The target is a DUF1795 domain-containing protein from Bifidobacterium, and the binder is a small designed protein.

Target sequence: MQFDYSLIDEQLVITDPKDFHYNCDEHPVNGNKLVIDMPTDEVKALRDYLDTELERYQATRRRPEEPEPIEDGFYVTQDGILIQRDGEHQTYLYAVYASPAAYYSDWRILVADLGTSAFPLTRVTVDDFRKLVRK

Starting binder sequence: MKIDKNGNEYTISAKEFDELAKADHEIRVENGAPAVSDTEAKFQLALALIIIAGIGGIPAALAYIIKLIKYLESR

Structure prediction before any mutation:
């Protein structure tokens, strides 16, 4: 299926490279080309409309996720929960220091369990982390 | 709608497309969609035809157009 716009003819052209035949009760249909006369200013507006609809569709599919931390280290949630990221030395990627402690290998599951109100995370130094853990 | 001498090309004039867009919009509103401007109704029809042609080819798009023509003839 090929879609083209002719600036000279001011036409939106839809072409099926395969030959086809269709029979409706009252309107037998043969052929491979549908042409819609559309002024150039209207097709520019249609392009903008389609771009908006595509972006809205992509946003509903791509669900905004909380950004995953890139660096190993120590983090605190907005409600004070302590999280360690350690990708090199543990069988888990994240340790959540709550009661009880929880361990995660999948960022999306961690975000789902904590809820969006816990984000964004704040990175802290190891010294600050020790102080918070101690109370 | 014009059909070429060999029946291979189907052409919709700008005026016909406006009328089909109004018919499509009336059907959508009857089915609970919000009312929109004539310009947006035209863009909704264009988008619908592009999607339908992409899925079912030109025969599917023409069947949809024929449905709209029948609606206009029946009202």
């Amino acid at each position: 299926m090929q879609f083209d716009y002719s600036l000279i003819d001011e036409q939106l052209v839809i072409t099926d490279p395969k030959d086809f035949h269709y029979n409706c009760d009252e309107h037998p249909v043969n052929g491979n080309k549908l042409v819609i006369d559309m002024p150039t200013d209207e097709v520019k507006a249609l392009r903008d409309y389609l771009d908006t609809e595509l972006e809205r569709y992509q946003a509903t599919r791509r669900r905004p996720e909380e950004p995953e931390p890139i660096e190993d280290g120590f983090y605190v949630t907005q409600d004070g929960i302590l999280i360690q990221r350690d990708g090199e030395h543990q069988t888990y990627l994240y340790a959540v220091y709550a009661s009880p402690a929880a361990y995660y290998s999948d960022w999306r599951i961690l975000v789902a369990d904590l809820g969006t109100s816990a984000f964004p995370l704040t990175r802290v130094t190891v010294d600050d982390f020790r102080k918070l853990v101690r109370k | 709608m014009k059909i070429d001498k060999n029946g291979n090309e189907y052409t919709i004039s700008a005026k016909e497309f406006d009328e089909l867009a109004k018919a499509d919009h009336e059907i959508r509103v009857e089915n609970g969609a919000p009312a929109v401007s004539d310009t947006e109704a035209k863009f909704q029809l264009a988008l619908a035809l592009i999607i339908i042609a992409g899925i079912g080819g030109i025969p599917a798009a023409l069947a949809y157009i024929i449905k709209l023509i029948k609606y206009l003839e029946s009202r």

The structures here are modelled, and every effect reported is read from a structure prediction model's interface score, not from a measurement.

Q: The first parent is the starting design. What happens in the mutant N8R/A63I, which changes a loop residue and a residue in the third helix?

A: There is a predicted loss, so the parent stays. The model finds no reliable placement for the binder on the target, before or after, so no contact can be blamed. The mutant adds a positive charge at 8 and a larger oily side chain at 63, but their separate effects are unknown.

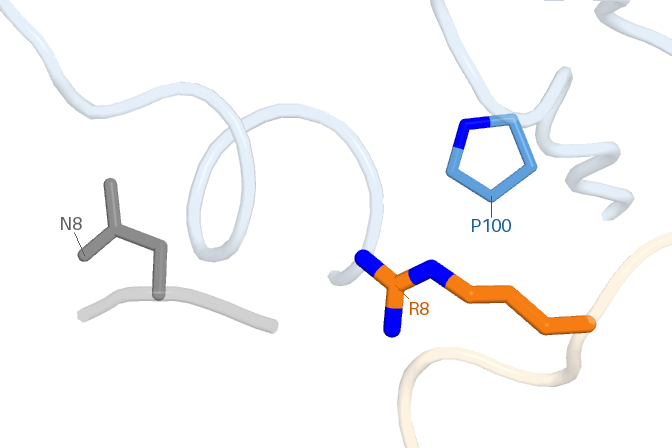
Close-up of N8R, with the old side chain in gray, the new one in orange and target P100 in blue. Throughout, dashed lines are the polar contacts of just the one model drawn; some don't hold up in repeat predictions, and the text doesn't count them.

Q: What does N6D/T11I/G54A do? Position 6 is in the first strand, 11 in the second strand and 54 in the second helix.

A: The modelled interaction gets weaker, and the parent is kept. Again neither binder has a dependable placement, so the contacts offer no explanation. The result belongs to the three changes together and condemns none of them singly.

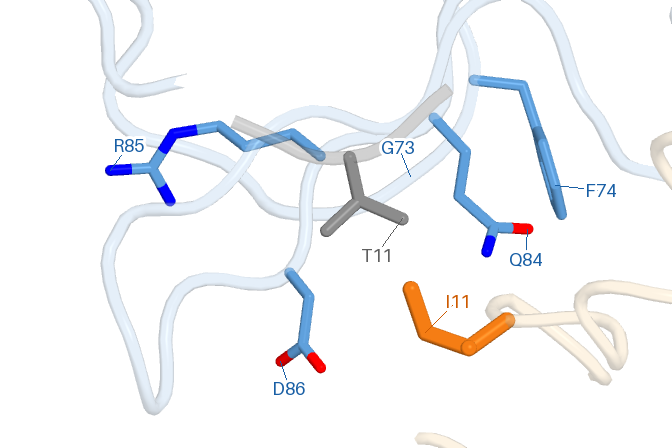
Close-up of T11I, with target residues G73, F74, Q84, R85 and D86.

Q: Now take Y10F/E40D/K70D. The first change removes a hydroxyl in the second strand, the second shortens an acid in the second helix, and the third reverses a charge in the third helix. What follows?

A: Essentially nothing: the prediction stays level, and the parent is not replaced. With no trustworthy placement to compare, it can't be said whether these positions are tolerant or simply not yet engaged.

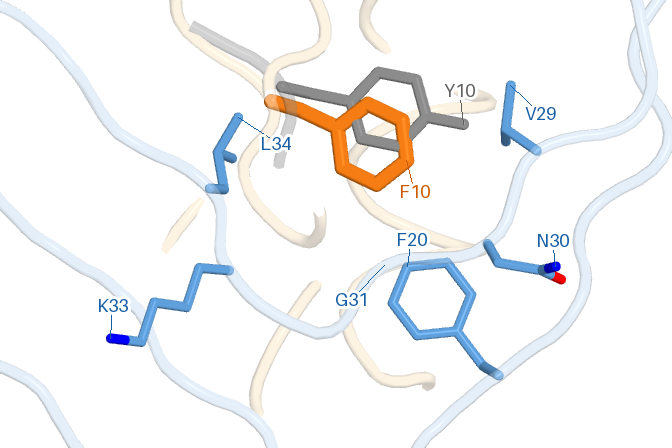
Close-up of Y10F, with target residues F20, V29, N30, G31, K33 and L34.

Q: F43R/G54A/I55E changes three positions along the second helix. How does it compare?

A: It brings a large predicted gain and becomes the new parent. The binder now has a placement the model trusts. R43 lies against target L46 and Y49, A54 against M1 and F3, and E55 touches M1 and hydrogen-bonds to Y57. Perhaps polar ends on this helix suit a surface that mixes oily and polar groups. The three changes arrive together, so the credit is shared.

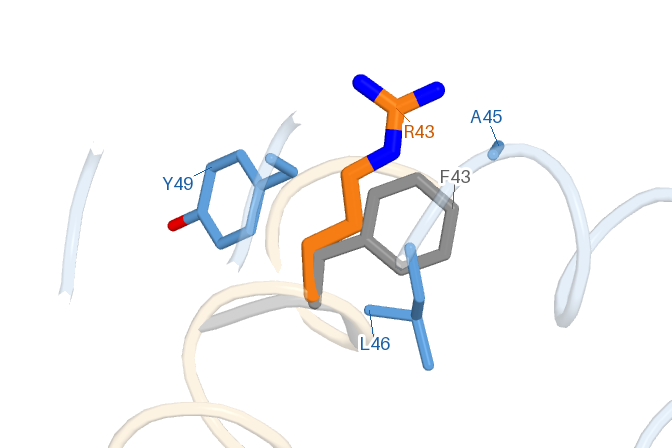
Close-up of F43R, with target residues A45, L46 and Y49.

Q: From this parent, what does Y10Q/T11L/E55W do to two strand residues and the new glutamate?

A: The modelled interaction gets much weaker, and the parent remains. In the parent, Y10 touches target V29, G31 and V133, its side chain hydrogen-bonds to the backbone of N30 and G31, and its own backbone pairs with K33 and V35. T11 rests on V35, and E55 holds M1 and Y57. The mutant has no reliable placement. Losing Y10's aromatic ring may contribute, but the trial can't separate it from the other two changes.

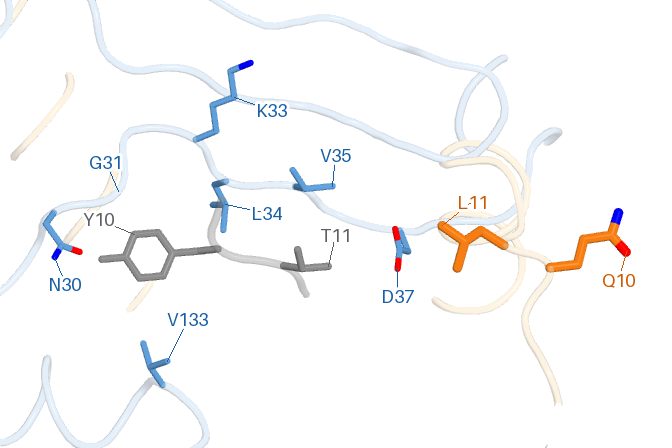
Close-up of Y10Q and T11L, with target residues N30, G31, K33, L34, V35, D37 and V133.

Q: N6D/D24H/T39E alters the first strand, first helix and second helix at places with no steady contact to the target. Does it matter?

A: Yes, there is a predicted gain, and this mutant becomes the parent. The three new side chains still make no steady target contact. Instead the binder shifts: E55 gains a salt bridge with target R61, while K5 loses a hydrogen bond to N30, N8 loses backbone pairing with N32, and Y10 leaves V29. The new salt bridge may help, though how these changes bring about the shift is unclear.

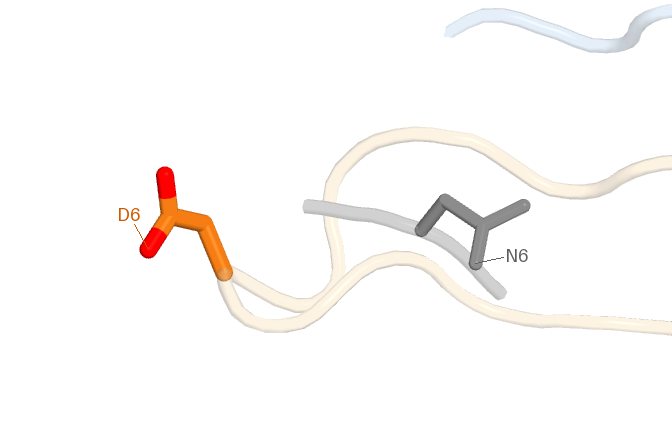
Close-up of N6D, where no target residue is near enough to be drawn.

Q: What if R43F/A54G/E55I puts the starting residues back at all three second-helix positions?

A: A large predicted loss follows, and the parent is kept. F43 still covers target L46 and Y49 and even adds A45, so lost contact at 43 is not the obvious problem. G54 only grazes M1 and no longer reaches F3. I55 gives up M1, the hydrogen bond to Y57 and the salt bridge with R61. Losing that charge pairing is a likely part of the cost, but the three changes are not separated.

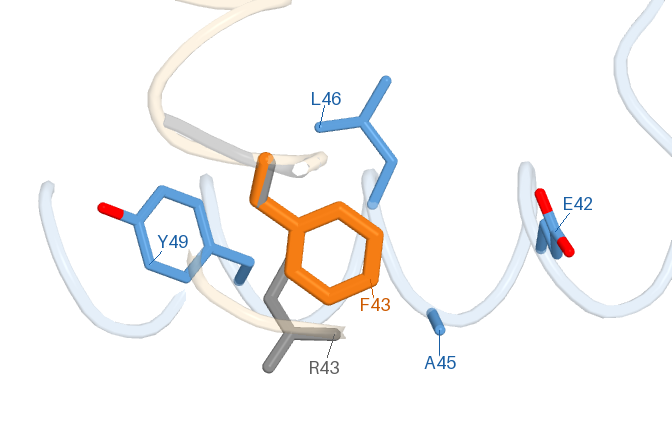
Close-up of R43F, with target residues E42, A45, L46 and Y49.

Q: N8D/E9K/F17K changes a loop residue, its strand neighbor and an aromatic residue in the first helix. What is the effect?

A: The modelled interaction is far weaker, and the parent stays. Before the change, N8 pairs through its backbone with target K33, E9 lies on K33 and V35, and F17 covers I36 and M38. Afterwards the placement is no longer dependable. E9K sets a positive charge near K33, and F17K puts one against oily residues; either could plausibly hurt.

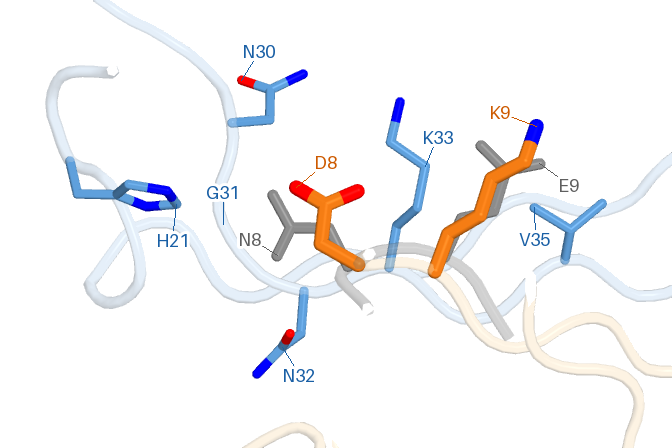
Close-up of N8D and E9K, with target residues H21, N30, G31, N32, K33 and V35.

Q: S13A/K67R makes a small loop change and swaps one positive residue for another in the third helix. What changes?

A: The mutant shows a predicted gain and becomes the parent. A13 merely brushes target D37, as S13 did. R67, however, now rests on Y103, where K67 had no steady contact. Arginine's broad, flat end often sits well against an aromatic ring, which may explain the gain, although S13A is not tested alone.

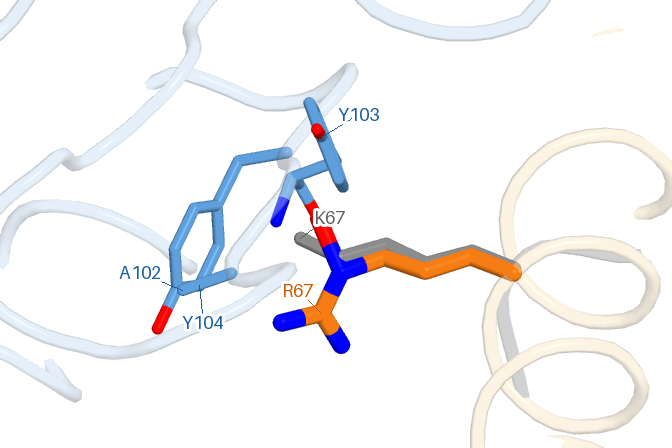
Close-up of K67R, with target residues A102, Y103 and Y104.

Q: What does Y10V/L47R do, with one change in the second strand and one in the second helix?

A: It gives a large predicted loss, so the parent is retained. V10 keeps its backbone pairing with target K33 and V35 and touches V29 and L34. R47 gains a salt bridge with E53 but gives up L50 and L54. The binder also shifts, and I12 loses L34 while I58 loses T15. One likely reason is that a charged side chain replaces an oily one beside oily target residues.

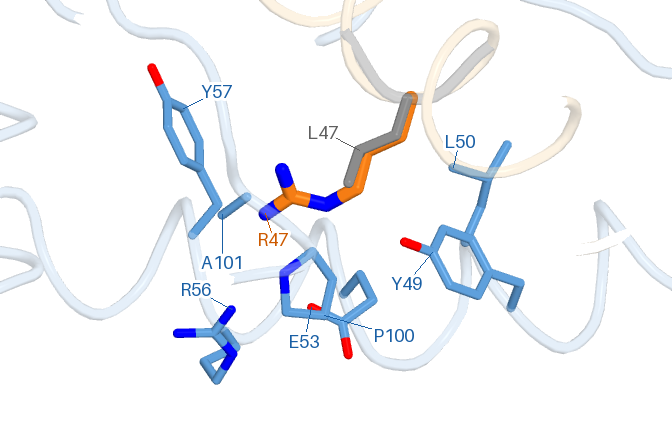
Close-up of L47R, with target residues Y49, L50, E53, R56, Y57, P100 and A101.

Q: E30T/A63F changes the first and third helices, at two positions without steady target contact. Is it harmless?

A: No, the modelled interaction becomes much weaker, and the parent stands. The model loses its dependable placement. Since neither E30 nor A63 steadily touches the target, the contacts do not explain the loss.

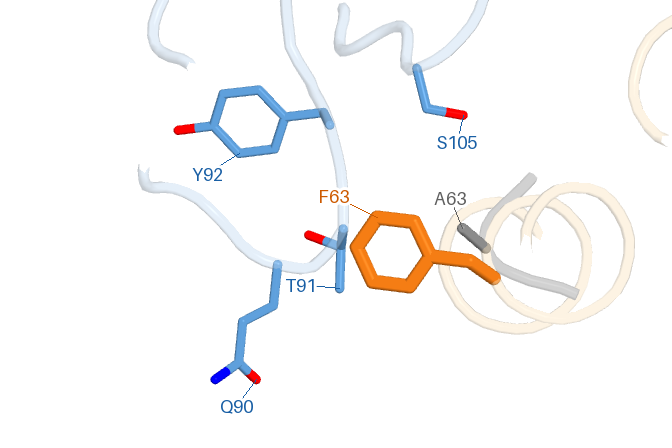
Close-up of A63F, with target residues Q90, T91, Y92 and S105.

Q: K42S/I50L/I52V makes three changes in the second helix, two of them between similar oily residues. How does it fare?

A: Badly: there is a large predicted loss, and the parent is kept. K42 had a salt bridge with target E42, and S42 has no steady contact. I50 touched F3, Y5, L12, I14, L50 and L54, while L50 in the binder keeps only Y5, I14 and the target's own L50. At 52, a light touch moves from D106 to I109. The lost charge pair and the poorer oily contact both plausibly count.

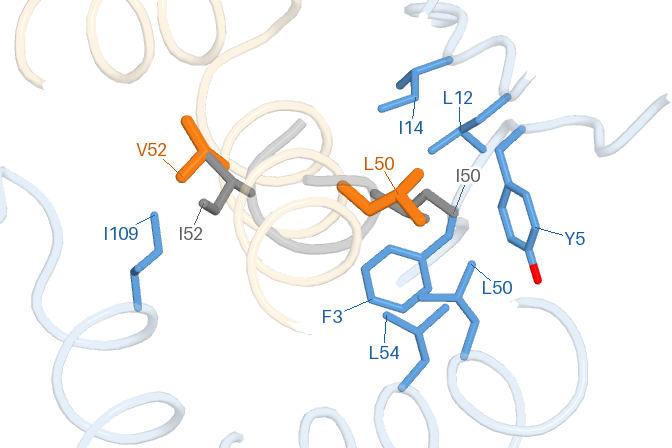
Close-up of I50L and I52V, with target residues F3, Y5, L12, I14, L50, L54 and I109.

Q: A54T/G56P alters two small residues in the second helix. What then?

A: The prediction drops sharply, and the parent remains. A54 sat on target M1 and F3, and G56 lightly touched F20; the mutant has no reliable placement. Proline often disturbs a helix, so G56P is a possible culprit, but the bulkier T54 can't be excluded.

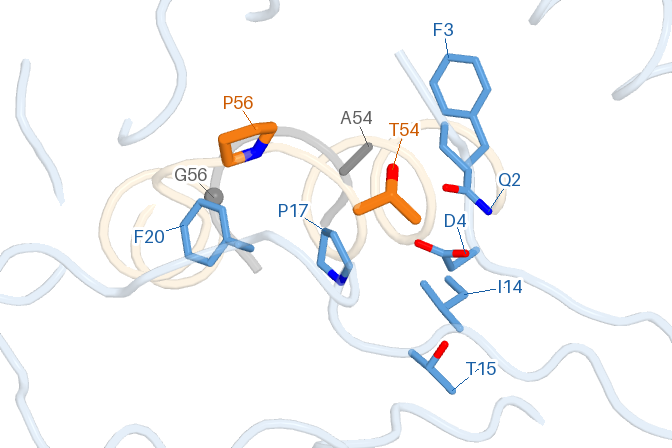
Close-up of A54T and G56P, with target residues Q2, F3, D4, I14, T15, P17 and F20.

Q: What about E30F/K42P/R43E, which removes one negative charge and two positive ones?

A: It suffers a large predicted loss, leaving the parent in place. E30 had no steady target contact, but K42 formed a salt bridge with target E42, and R43 lay against L46 and Y49. No dependable placement survives. Putting a negative charge at 43, near target E42, may be unfavorable, yet the K42P change could matter as much.

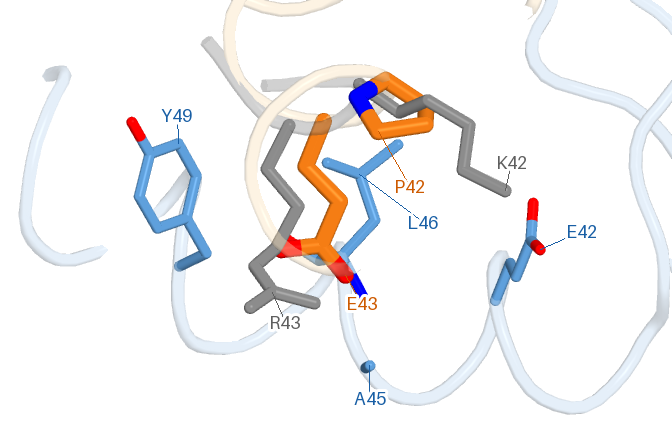
Close-up of K42P and R43E, with target residues E42, A45, L46 and Y49.

Q: I12M/A13Q/R43K exchanges a strand residue, a loop residue and a helix residue for relatives or longer side chains. Does the prediction move?

A: Hardly at all, and the parent is not replaced. M12 keeps its backbone pairing with target V35 and D37 but trades L34 for I36. Q13 still just brushes D37, and K43 still covers L46 and Y49. T11 and A14 lose their contacts with V35 and D37, apparently at little net cost. Keeping a long, positive side chain at 43 fits this result.

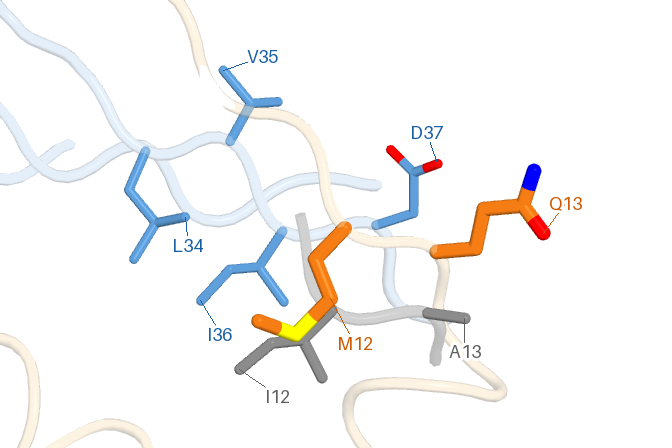
Close-up of I12M and A13Q, with target residues L34, V35, I36 and D37.

Q: I50V/E55M trims an oily residue and removes a charge, both in the second helix. What is the outcome?

A: The modelled interaction gets far weaker, and the parent is kept. I50 filled a patch formed by target F3, Y5, L12, I14, L50 and L54, while E55 touched M1 and formed salt bridges with R61 and R108. The mutant's placement can't be trusted. Methionine can't replace the acid's charge, a probable part of the loss, with I50V also in play.

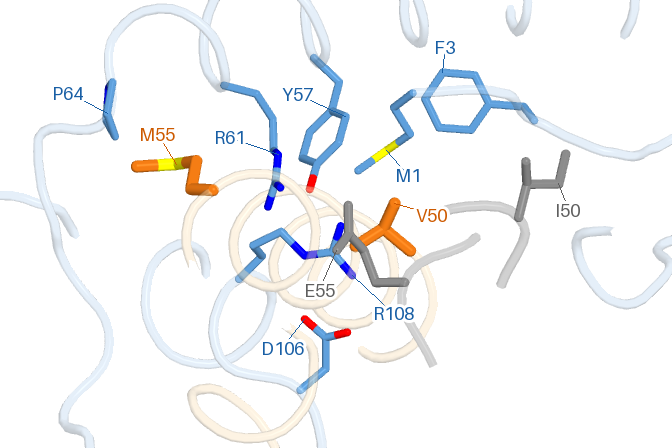
Close-up of I50V and E55M, with target residues M1, F3, Y57, R61, P64, D106 and R108.

Q: In E30I/L49A/E55D, position 55 keeps its negative charge but loses length. Is that enough?

A: Not in this company: the predicted loss is large, and the parent stays. L49 only skimmed target I14, L34 and I36, E30 had no steady contact, and E55 bridged R61 and R108. With the placement lost, the shorter acid may reach those arginines less well, but the other two changes could also be responsible.

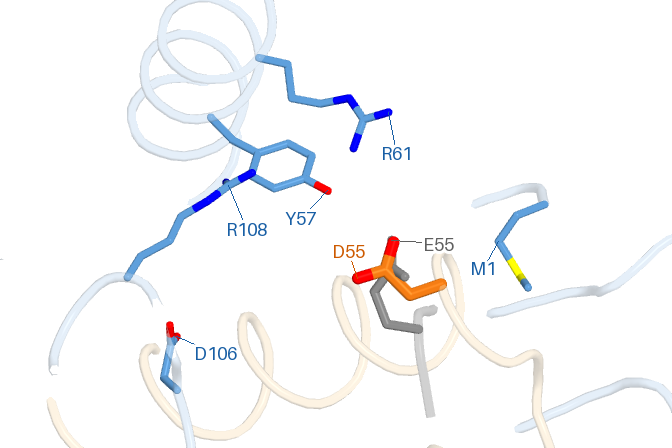
Close-up of E55D, with target residues M1, Y57, R61, D106 and R108.

Q: R28Q/L47V removes a charge in the first helix and trims an oily residue in the second. How does it rank?

A: It is much weaker by prediction, so the parent holds. Residue 28 has no steady target contact either way. L47 touched target Y49, L50, E53 and L54, whereas V47 keeps only Y49, and the binder shifts. Valine's smaller side chain probably covers less of this patch.

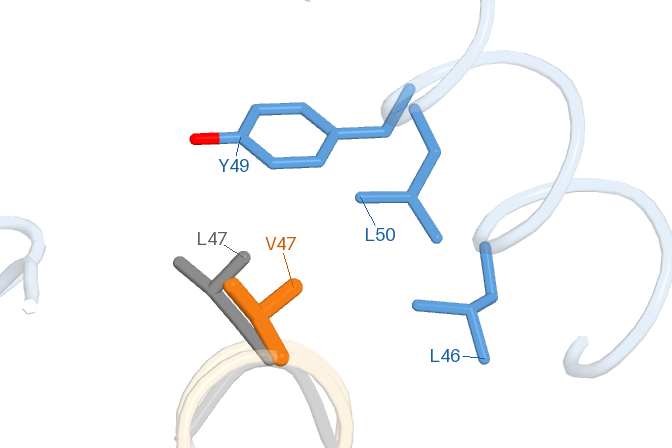
Close-up of L47V, with target residues L46, Y49 and L50.

Q: Finally, what does I50L/E55D/I58K do? Position 58 lies in the third helix.

A: It causes a large predicted loss, and the parent is unchanged. I58 touched target I14, T15, D16, N32 and L34, and its backbone hydrogen-bonded to D16. I50 and E55 held the contacts already described. No reliable placement remains. A charged lysine in place of an oily residue beside I14 and L34 is a likely problem, though all three changes fall on contact positions.

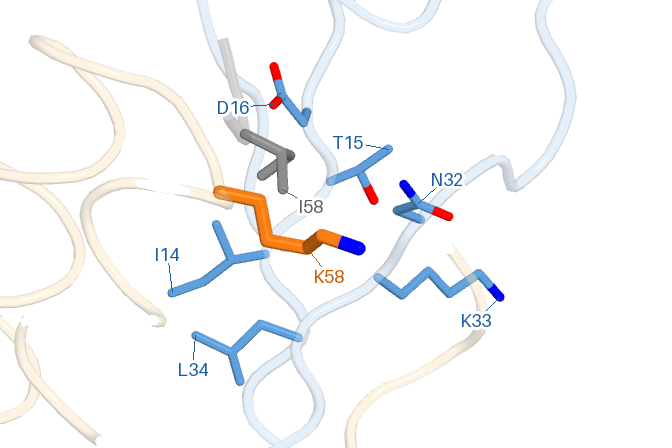
Close-up of I58K, with target residues I14, T15, D16, N32, K33 and L34.

The best design is therefore the S13A/K67R mutant, which also carries F43R/G54A/I55E and N6D/D24H/T39E. Its modelled interaction is far stronger than the starting design's.

Final binder sequence: MKIDKDGNEYTIAAKEFDELAKAHHEIRVENGAPAVSDEEAKRQLALALIIIAAEGGIPAALAYIIRLIKYLESR

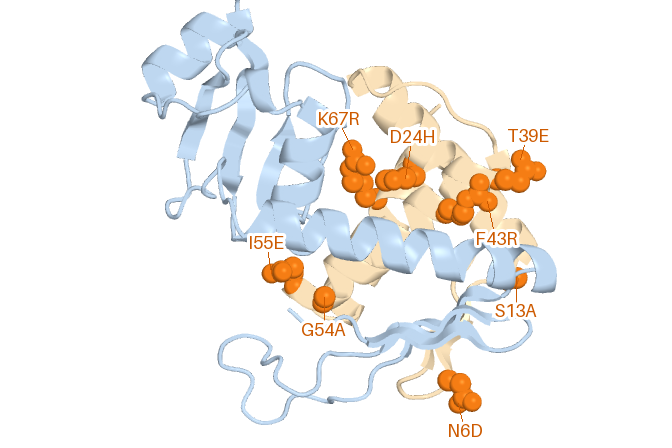
The whole final complex, with the target in pale blue, the binder in pale orange and the side chains that differ from the start as orange spheres.

Q: What does this target want from a binder?

A: The predictions favor a second helix with an oily face. I50 sits among target F3, Y5, L12, I14, L50 and L54, and L47 covers Y49, L50, E53 and L54. Every mutant that changes either residue loses heavily, even with leucine or valine at 50 or valine at 47, though always alongside other changes. I58 extends this oily contact from the third helix, and lysine there looks risky.

Charge matters around that face. A glutamate at 55 suits target R61 and R108; tryptophan, isoleucine, methionine and aspartate all appear in mutants with large losses. A lysine at 42 pairs with target E42. At 43, arginine or lysine works over L46 and Y49, while glutamate appears only in a losing mutant. At 54, alanine fits near M1 and F3, but it doesn't rescue the early mutant that lacks R43 and E55. An arginine at 67 may add contact with Y103.

Along the strand, backbone pairing with target K33, V35 and D37 supports the interface, but it isn't sufficient: Y10V keeps its pairing in a mutant that still loses. Position 12 tolerates methionine in the one mutant that tries it. The predictions advise against positive charge at 9 and 17, and against proline at 42 and 56, with the caution that none of these is tested alone. Positions without target contact deserve care too: every mutant that changes E30 or A63 loses, for reasons the contacts do not show.